The starting design is an antibody Fv directed at a viral HigA2-like protein containing a helix-turn-helix domain. Nothing here comes from a binding measurement: every structure and every outcome is a prediction.

Target sequence: MHKSKLNISDTLRSEIKQQETTTRKLASDVGLHQPQISKVLTGTNYQIDTLIKVLDGLGLEIQLTKKGGE

Starting design: VH: QITLKESGPTLVKPTQTLTLTCSFSGFSLSGTGLFDGWIRQPPGKALEWLALILPADSKGHTTSLKTRLTISKDTSKNQVVLTMTNMDPVDTATYYCARAEYGPGDDDELTVIWGQGTTVTVSS VL: ELVLTQPPSVSAAPGQKVTISCSGSSSKVEDDDISWYQQLPGTAPKLLIYDDSKRASGIPDRFSGSKSGTSATLGITGLQTGDEADYYCGTFDFMDLSYVFGGGTELTVL

Residues are numbered sequentially along each chain, not by an antibody scheme. Binder residues carry the label VH or VL, and unlabelled residues belong to the target.

The VH loops follow the target from P35 to N45, along a helix and into the loop after it. CDR-H3 meets P35, Q36, S38 and K39, while CDR-H1 and CDR-H2 gather around T42 and its neighbours. On the VL side, CDR-L3 bridges that helix and another bearing R13, I16 and K17, and a cluster of aspartates surrounds R24. Each mutant is made from the best design so far, the incumbent, and compared with it.

Under VL D32→L, predicted affinity for the target holds steady. The aspartate, in CDR-L1, hydrogen-bonds to the target's R24 through its backbone, and leucine does the same. A main-chain bond need not depend on the side chain, which probably explains why the charge is dispensable. The starting design remains the incumbent.

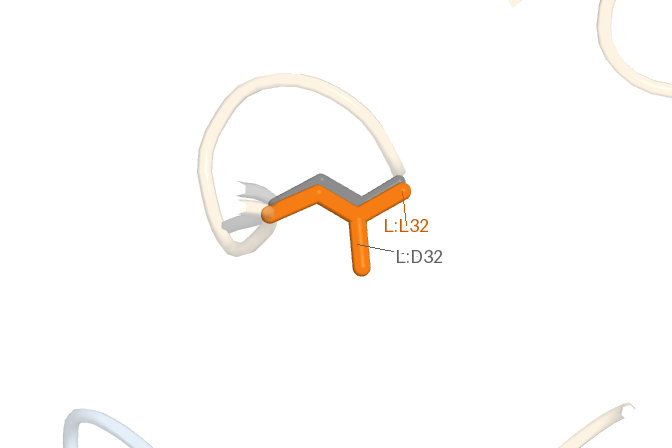
VL D32→L, with the old side chain gray and the new one orange; target residues, blue in these close-ups, are too distant to appear here. Throughout, dashed lines are the polar contacts of just the one model drawn; the text goes by what most predictions agree on, which may be fewer bonds.

Once VH G31→L is in the sequence, affinity is expected to be about the same. This CDR-H1 glycine makes backbone hydrogen bonds to the target's T44 and N45, whereas leucine finds no lasting contact. Those bonds may therefore contribute less than the structure suggests. The leucine is not kept.

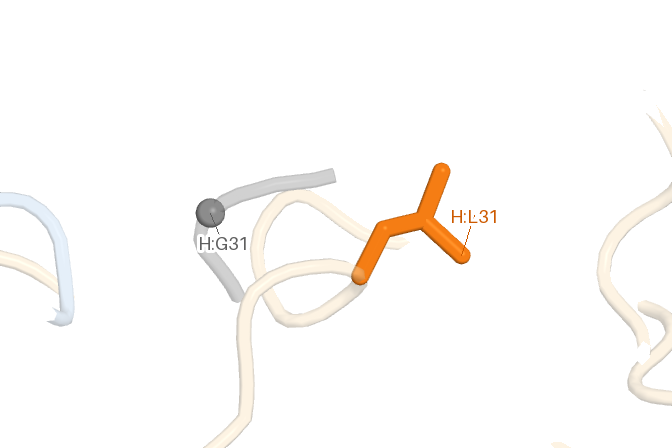
VH G31→L, with the old binder laid onto the new pose and no target residue near enough to draw.

Modelling VH Y102→I against the target places it below the incumbent. The CDR-H3 tyrosine rests against the target's P35 and S38. Isoleucine keeps P35 but trades S38 for K39, and VH G31 loses its bond to T44. A broad, flat ring may cover this part of the helix better than a short, branched side chain. Tyrosine stays.

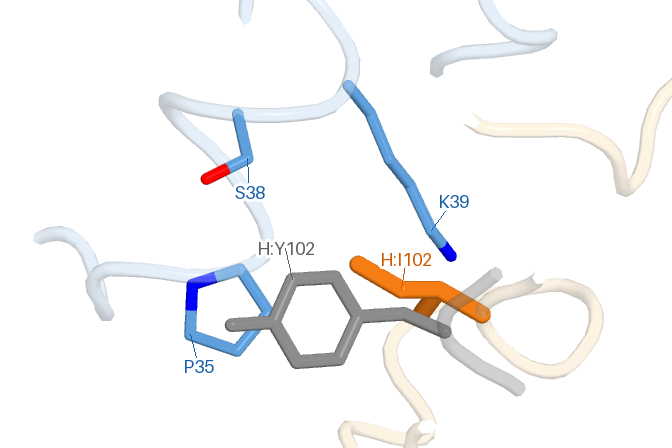
VH Y102→I with target residues P35, S38 and K39.

Introducing VH D108→W is predicted to leave binding essentially intact. Aspartate at this CDR-H3 position touches the target's P35, and the much larger tryptophan spreads over H33 and Q36 as well. Meanwhile, VH D106 loses its hydrogen bond to Q36. The added packing and the lost bond may cancel, and the incumbent stands.

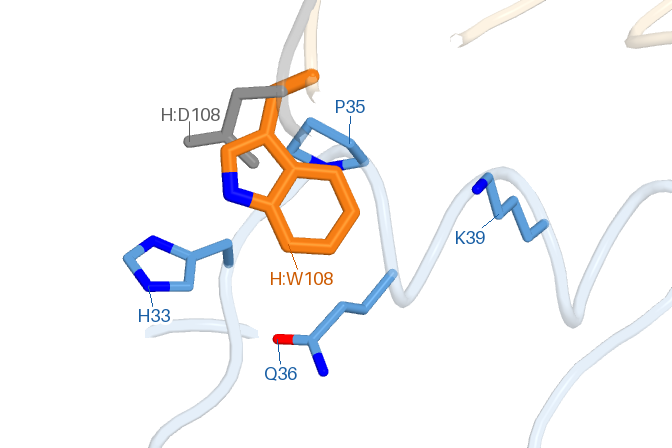
VH D108→W with target residues H33, P35, Q36 and K39.

It would seem that VL D52→K leaves computed affinity where it was. Reversing this CDR-L2 charge turns a salt bridge with the target's R24 into a close approach of like charges. However, VL D51 now forms its own bridge to R24, and the framework's VL K67 no longer sits near the arginine. The acidic cluster appears able to compensate. The replacement is not carried forward.

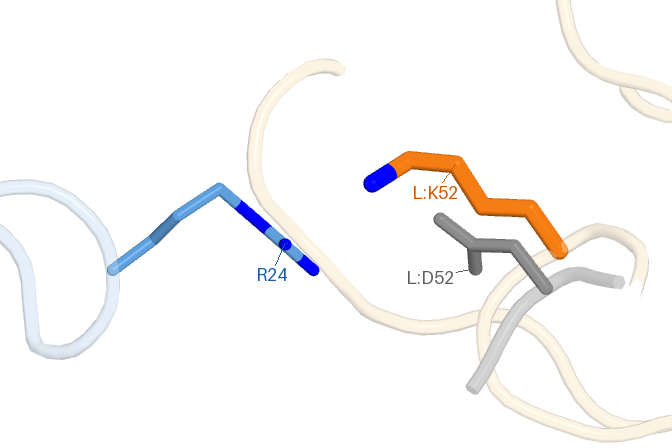
VL D52→K with target residue R24.

Under VH D57→R, modelled affinity hardly moves. Both aspartate and arginine lie against the target's M1, so this CDR-H2 contact seems indifferent to charge. A backbone hydrogen bond appears between VL F94 and the target's R13, but brings no evident net benefit, and aspartate is retained.

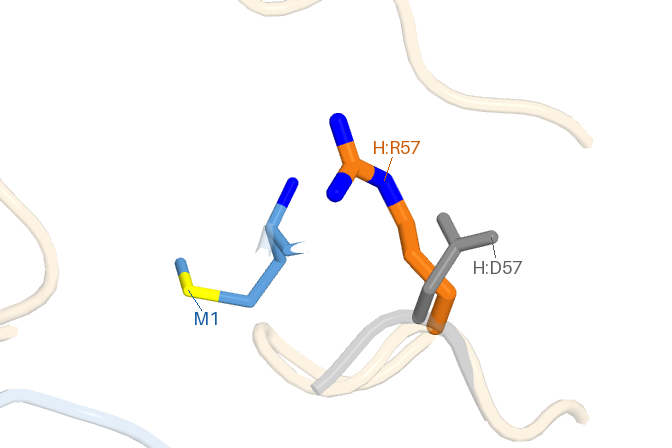
VH D57→R with target residue M1.

Once VH L34→Y is in the sequence, predicted affinity is lower. Tyrosine touches the target's S38 and T42 just as leucine does, but nearby in CDR-H1, VH G31 loses its bonds to T44 and N45. Since VH G31→L sheds those bonds without penalty, they are unlikely to be the whole explanation. The larger ring may fit less comfortably against the helix. Leucine stays.

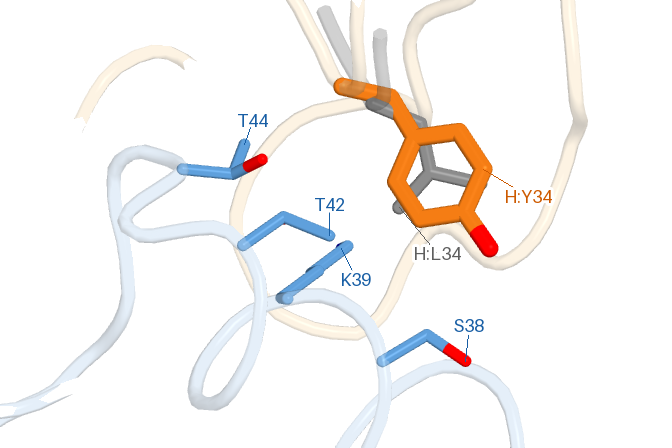
VH L34→Y with target residues S38, K39, T42 and T44.

The prediction for VL M95→V places it above the incumbent. In CDR-L3, methionine leans on the target's R13 and I16. Valine keeps I16, adds contact with K17 and makes a backbone hydrogen bond to R13. A shorter, less flexible hydrophobic side chain plausibly lets the main chain settle against this helix. This mutant becomes the incumbent.

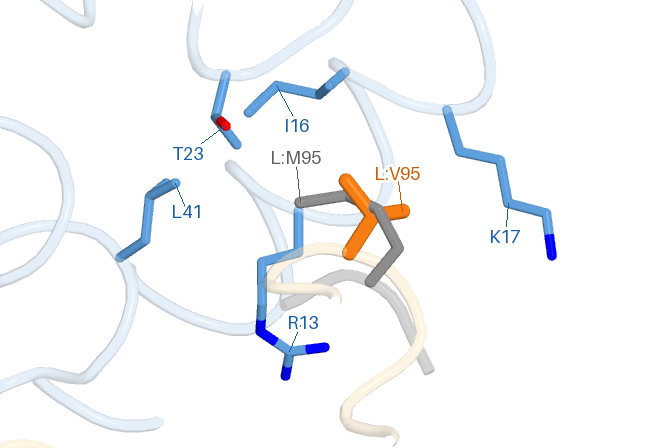
VL M95→V with target residues R13, I16, K17, T23 and L41.

Introducing VH G31→F is expected to leave binding much as it is. Phenylalanine preserves the glycine's backbone bonds to the target's T44 and N45 and also reaches H2 and K5. With leucine losing contacts and phenylalanine gaining them, both to little effect, this position looks permissive. Glycine is retained.

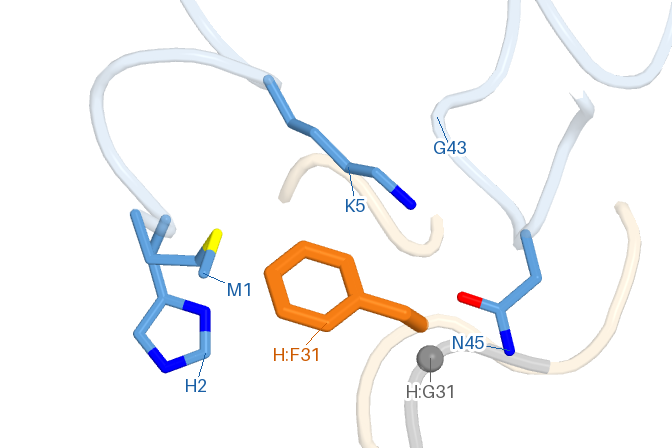
VH G31→F with target residues including H2, K5 and N45.

It would seem that VL D32→L, now made alongside VL V95, leaves predicted affinity where it was. In this background, aspartate and leucine alike only graze the target's R24. VL D31 loses its backbone bond to that arginine, while VH D57 gains contact with M1. The side chain again appears to matter little, and the incumbent is unchanged.

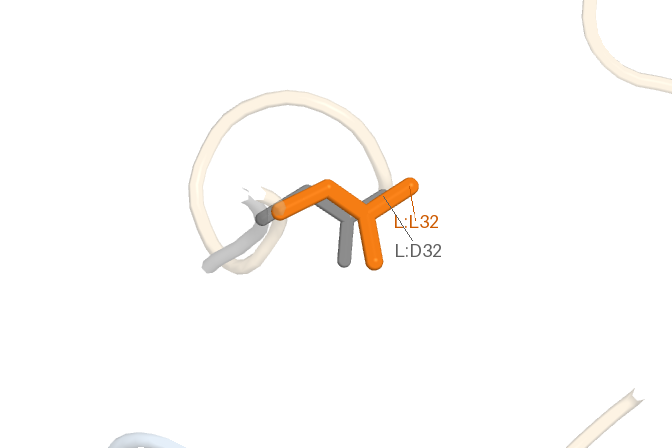
VL D32→L, with no target residue close enough to be shown.

Under VH A56→Y, computed affinity goes down. The CDR-H2 alanine makes a main-chain hydrogen bond with the backbone of the target's T42. Tyrosine gives this up for contact with L6 and G43. Elsewhere, VH G31 loses its bond to T44, VH P55 its packing against T44, and VL V95 its bond to R13. The bulky ring probably disturbs how the loops sit, and alanine stays.

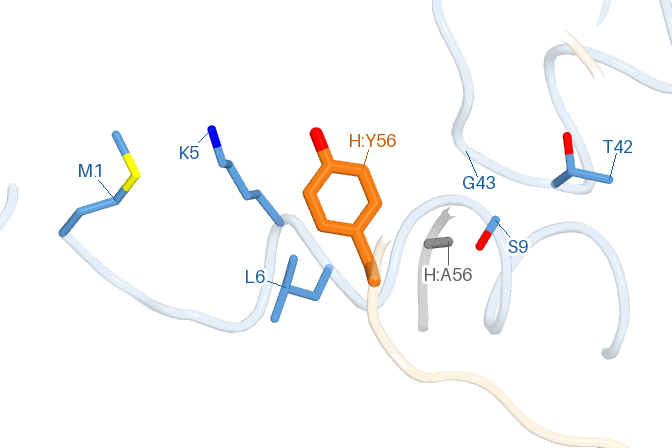
VH A56→Y with target residues including L6, T42 and G43.

Once VH S58→L is in the sequence, affinity is predicted to be lower. This CDR-H2 serine hydrogen-bonds to the target's D10 and R13, which leucine's side chain cannot do; it touches L6 instead. VH D107 gains a backbone bond to K39, and VH G31 loses one to T44. A small hydroxyl likely suits this charged patch better than a hydrocarbon, and serine is kept.

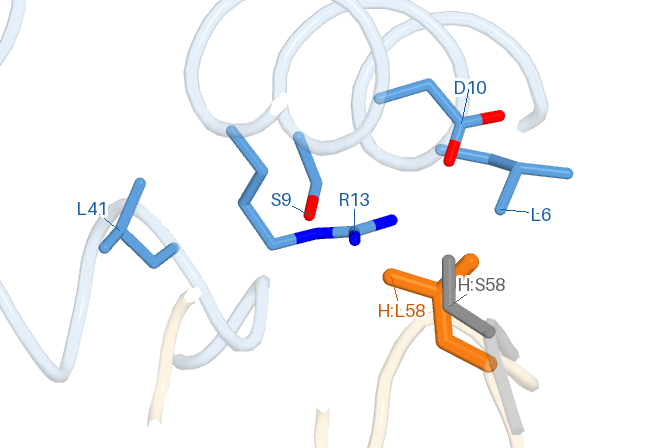
VH S58→L with target residues L6, S9, D10, R13 and L41.

Modelling VH L54→T against the target puts it ahead of the incumbent. Leucine at this CDR-H2 position simply packs against the target's T42. Threonine maintains that contact and adds a hydrogen bond to the T42 backbone. The gain probably comes from offering both a methyl group for packing and a hydroxyl for bonding. The new incumbent carries VH T54 together with VL V95.

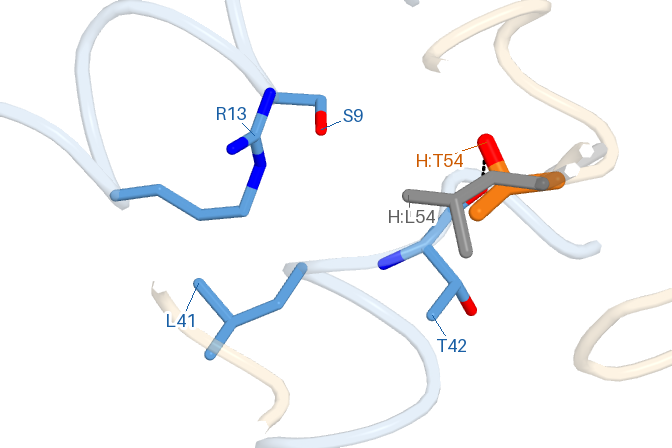
VH L54→T with target residues S9, R13, L41 and T42.

Introducing VH D108→I is expected to lower binding to the target. Isoleucine touches the target's P35 just as aspartate does, so the contacts do not explain the drop. Nor is lost charge a sufficient reason, since uncharged tryptophan is tolerated here in the starting design. Aspartate remains.

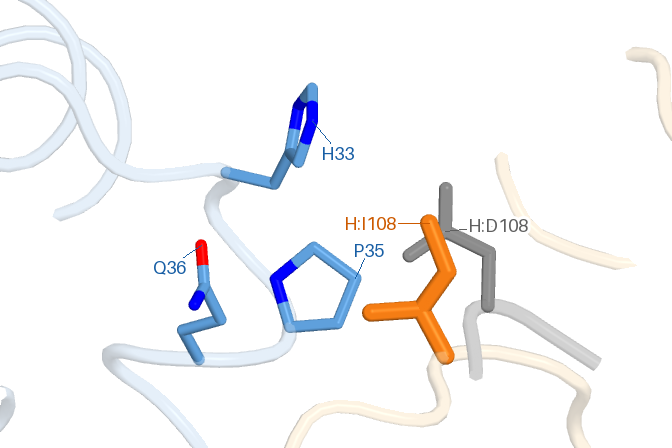
VH D108→I with target residues H33, P35 and Q36.

It would seem that VH A56→D leaves modelled affinity about level. Unlike tyrosine, aspartate preserves the backbone bond with the target's T42. It also keeps the contact alanine now has with K5, packs against L6, T42 and G43, and hydrogen-bonds to S9 and the G43 backbone. However, VH S58 loses its bond to D10 and VL V95 its bond to R13, which may offset these gains. Alanine is retained.

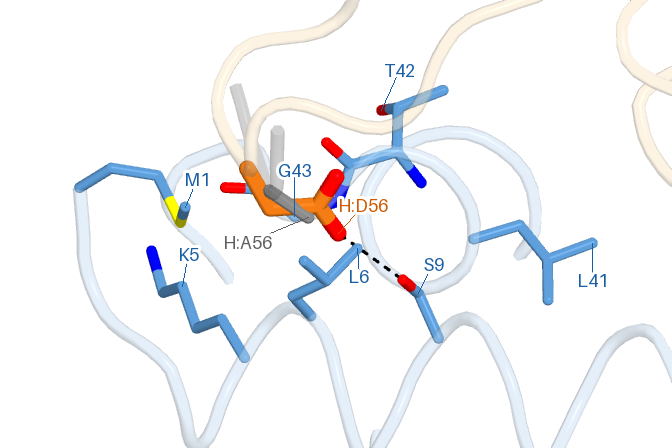
VH A56→D with target residues including K5, L6, S9, T42 and G43.

Under VL F94→V, predicted affinity goes up. In the incumbent, this CDR-L3 phenylalanine lies against the target's S38 and T42. Valine meets S38 and L41 instead, and VH G31 recovers its main-chain bond with N45. The smaller side chain may fit the helix more neatly while keeping the contact hydrophobic. The replacement is carried forward.

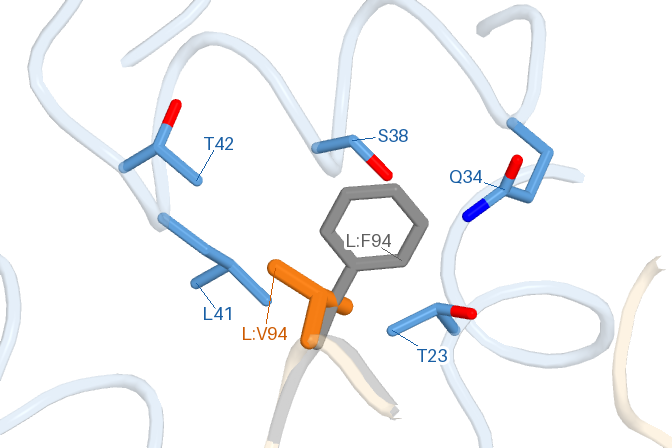
VL F94→V with target residues T23, Q34, S38, L41 and T42.

The best design of the series combines VH L54→T, VL F94→V and VL M95→V. It ranks far above the starting design in predicted binding, and its interface is modelled with confidence.

Final design: VH: QITLKESGPTLVKPTQTLTLTCSFSGFSLSGTGLFDGWIRQPPGKALEWLALITPADSKGHTTSLKTRLTISKDTSKNQVVLTMTNMDPVDTATYYCARAEYGPGDDDELTVIWGQGTTVTVSS VL: ELVLTQPPSVSAAPGQKVTISCSGSSSKVEDDDISWYQQLPGTAPKLLIYDDSKRASGIPDRFSGSKSGTSATLGITGLQTGDEADYYCGTFDVVDLSYVFGGGTELTVL

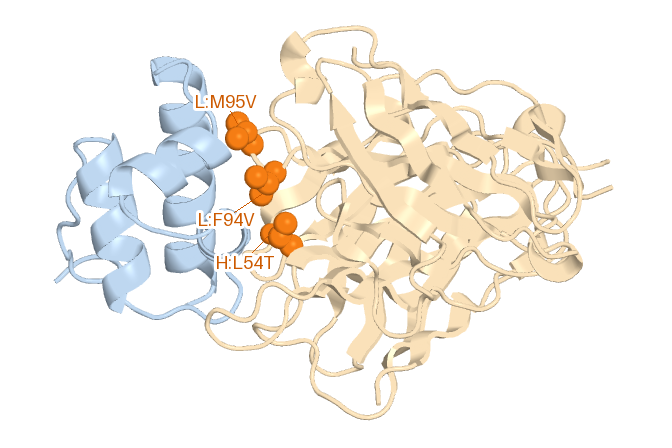
The whole final complex, with the target pale blue, the binder pale orange and the side chains that differ from the start as orange spheres.

Against this target, the predictions favor compact side chains around S38, L41 and T42 and along the helix bearing R13, I16 and K17. Valine suits both VL 94 and VL 95. CDR-H2 does best with small hydrogen-bonding residues: threonine at VH 54 for the T42 backbone, and serine at VH 58 for the polar patch around D10. VH 56 accepts alanine or aspartate, both of which preserve its main-chain bond to T42, and VH 34 prefers leucine to tyrosine. Near the target's P35, a ring is welcome, with tyrosine favored at VH 102 and aspartate a sound choice at VH 108. Backbone bonds from CDR-H3 to K39 complete the modelled interface, along with salt bridges from VL D96 to K17 and from VL D33 and VL D52 to R24.

The predictions disfavor tyrosine at VH 34 or VH 56, leucine in place of the serine at VH 58, and isoleucine at VH 102 or VH 108. They are largely indifferent to the replacements tried at VH 31, VH 57, VL 32 and VL 52. Extra contacts alone are a poor guide: the favored replacements are all smaller, branched residues that stay packed against the target and come with an added hydrogen bond, at the same position or elsewhere in the interface.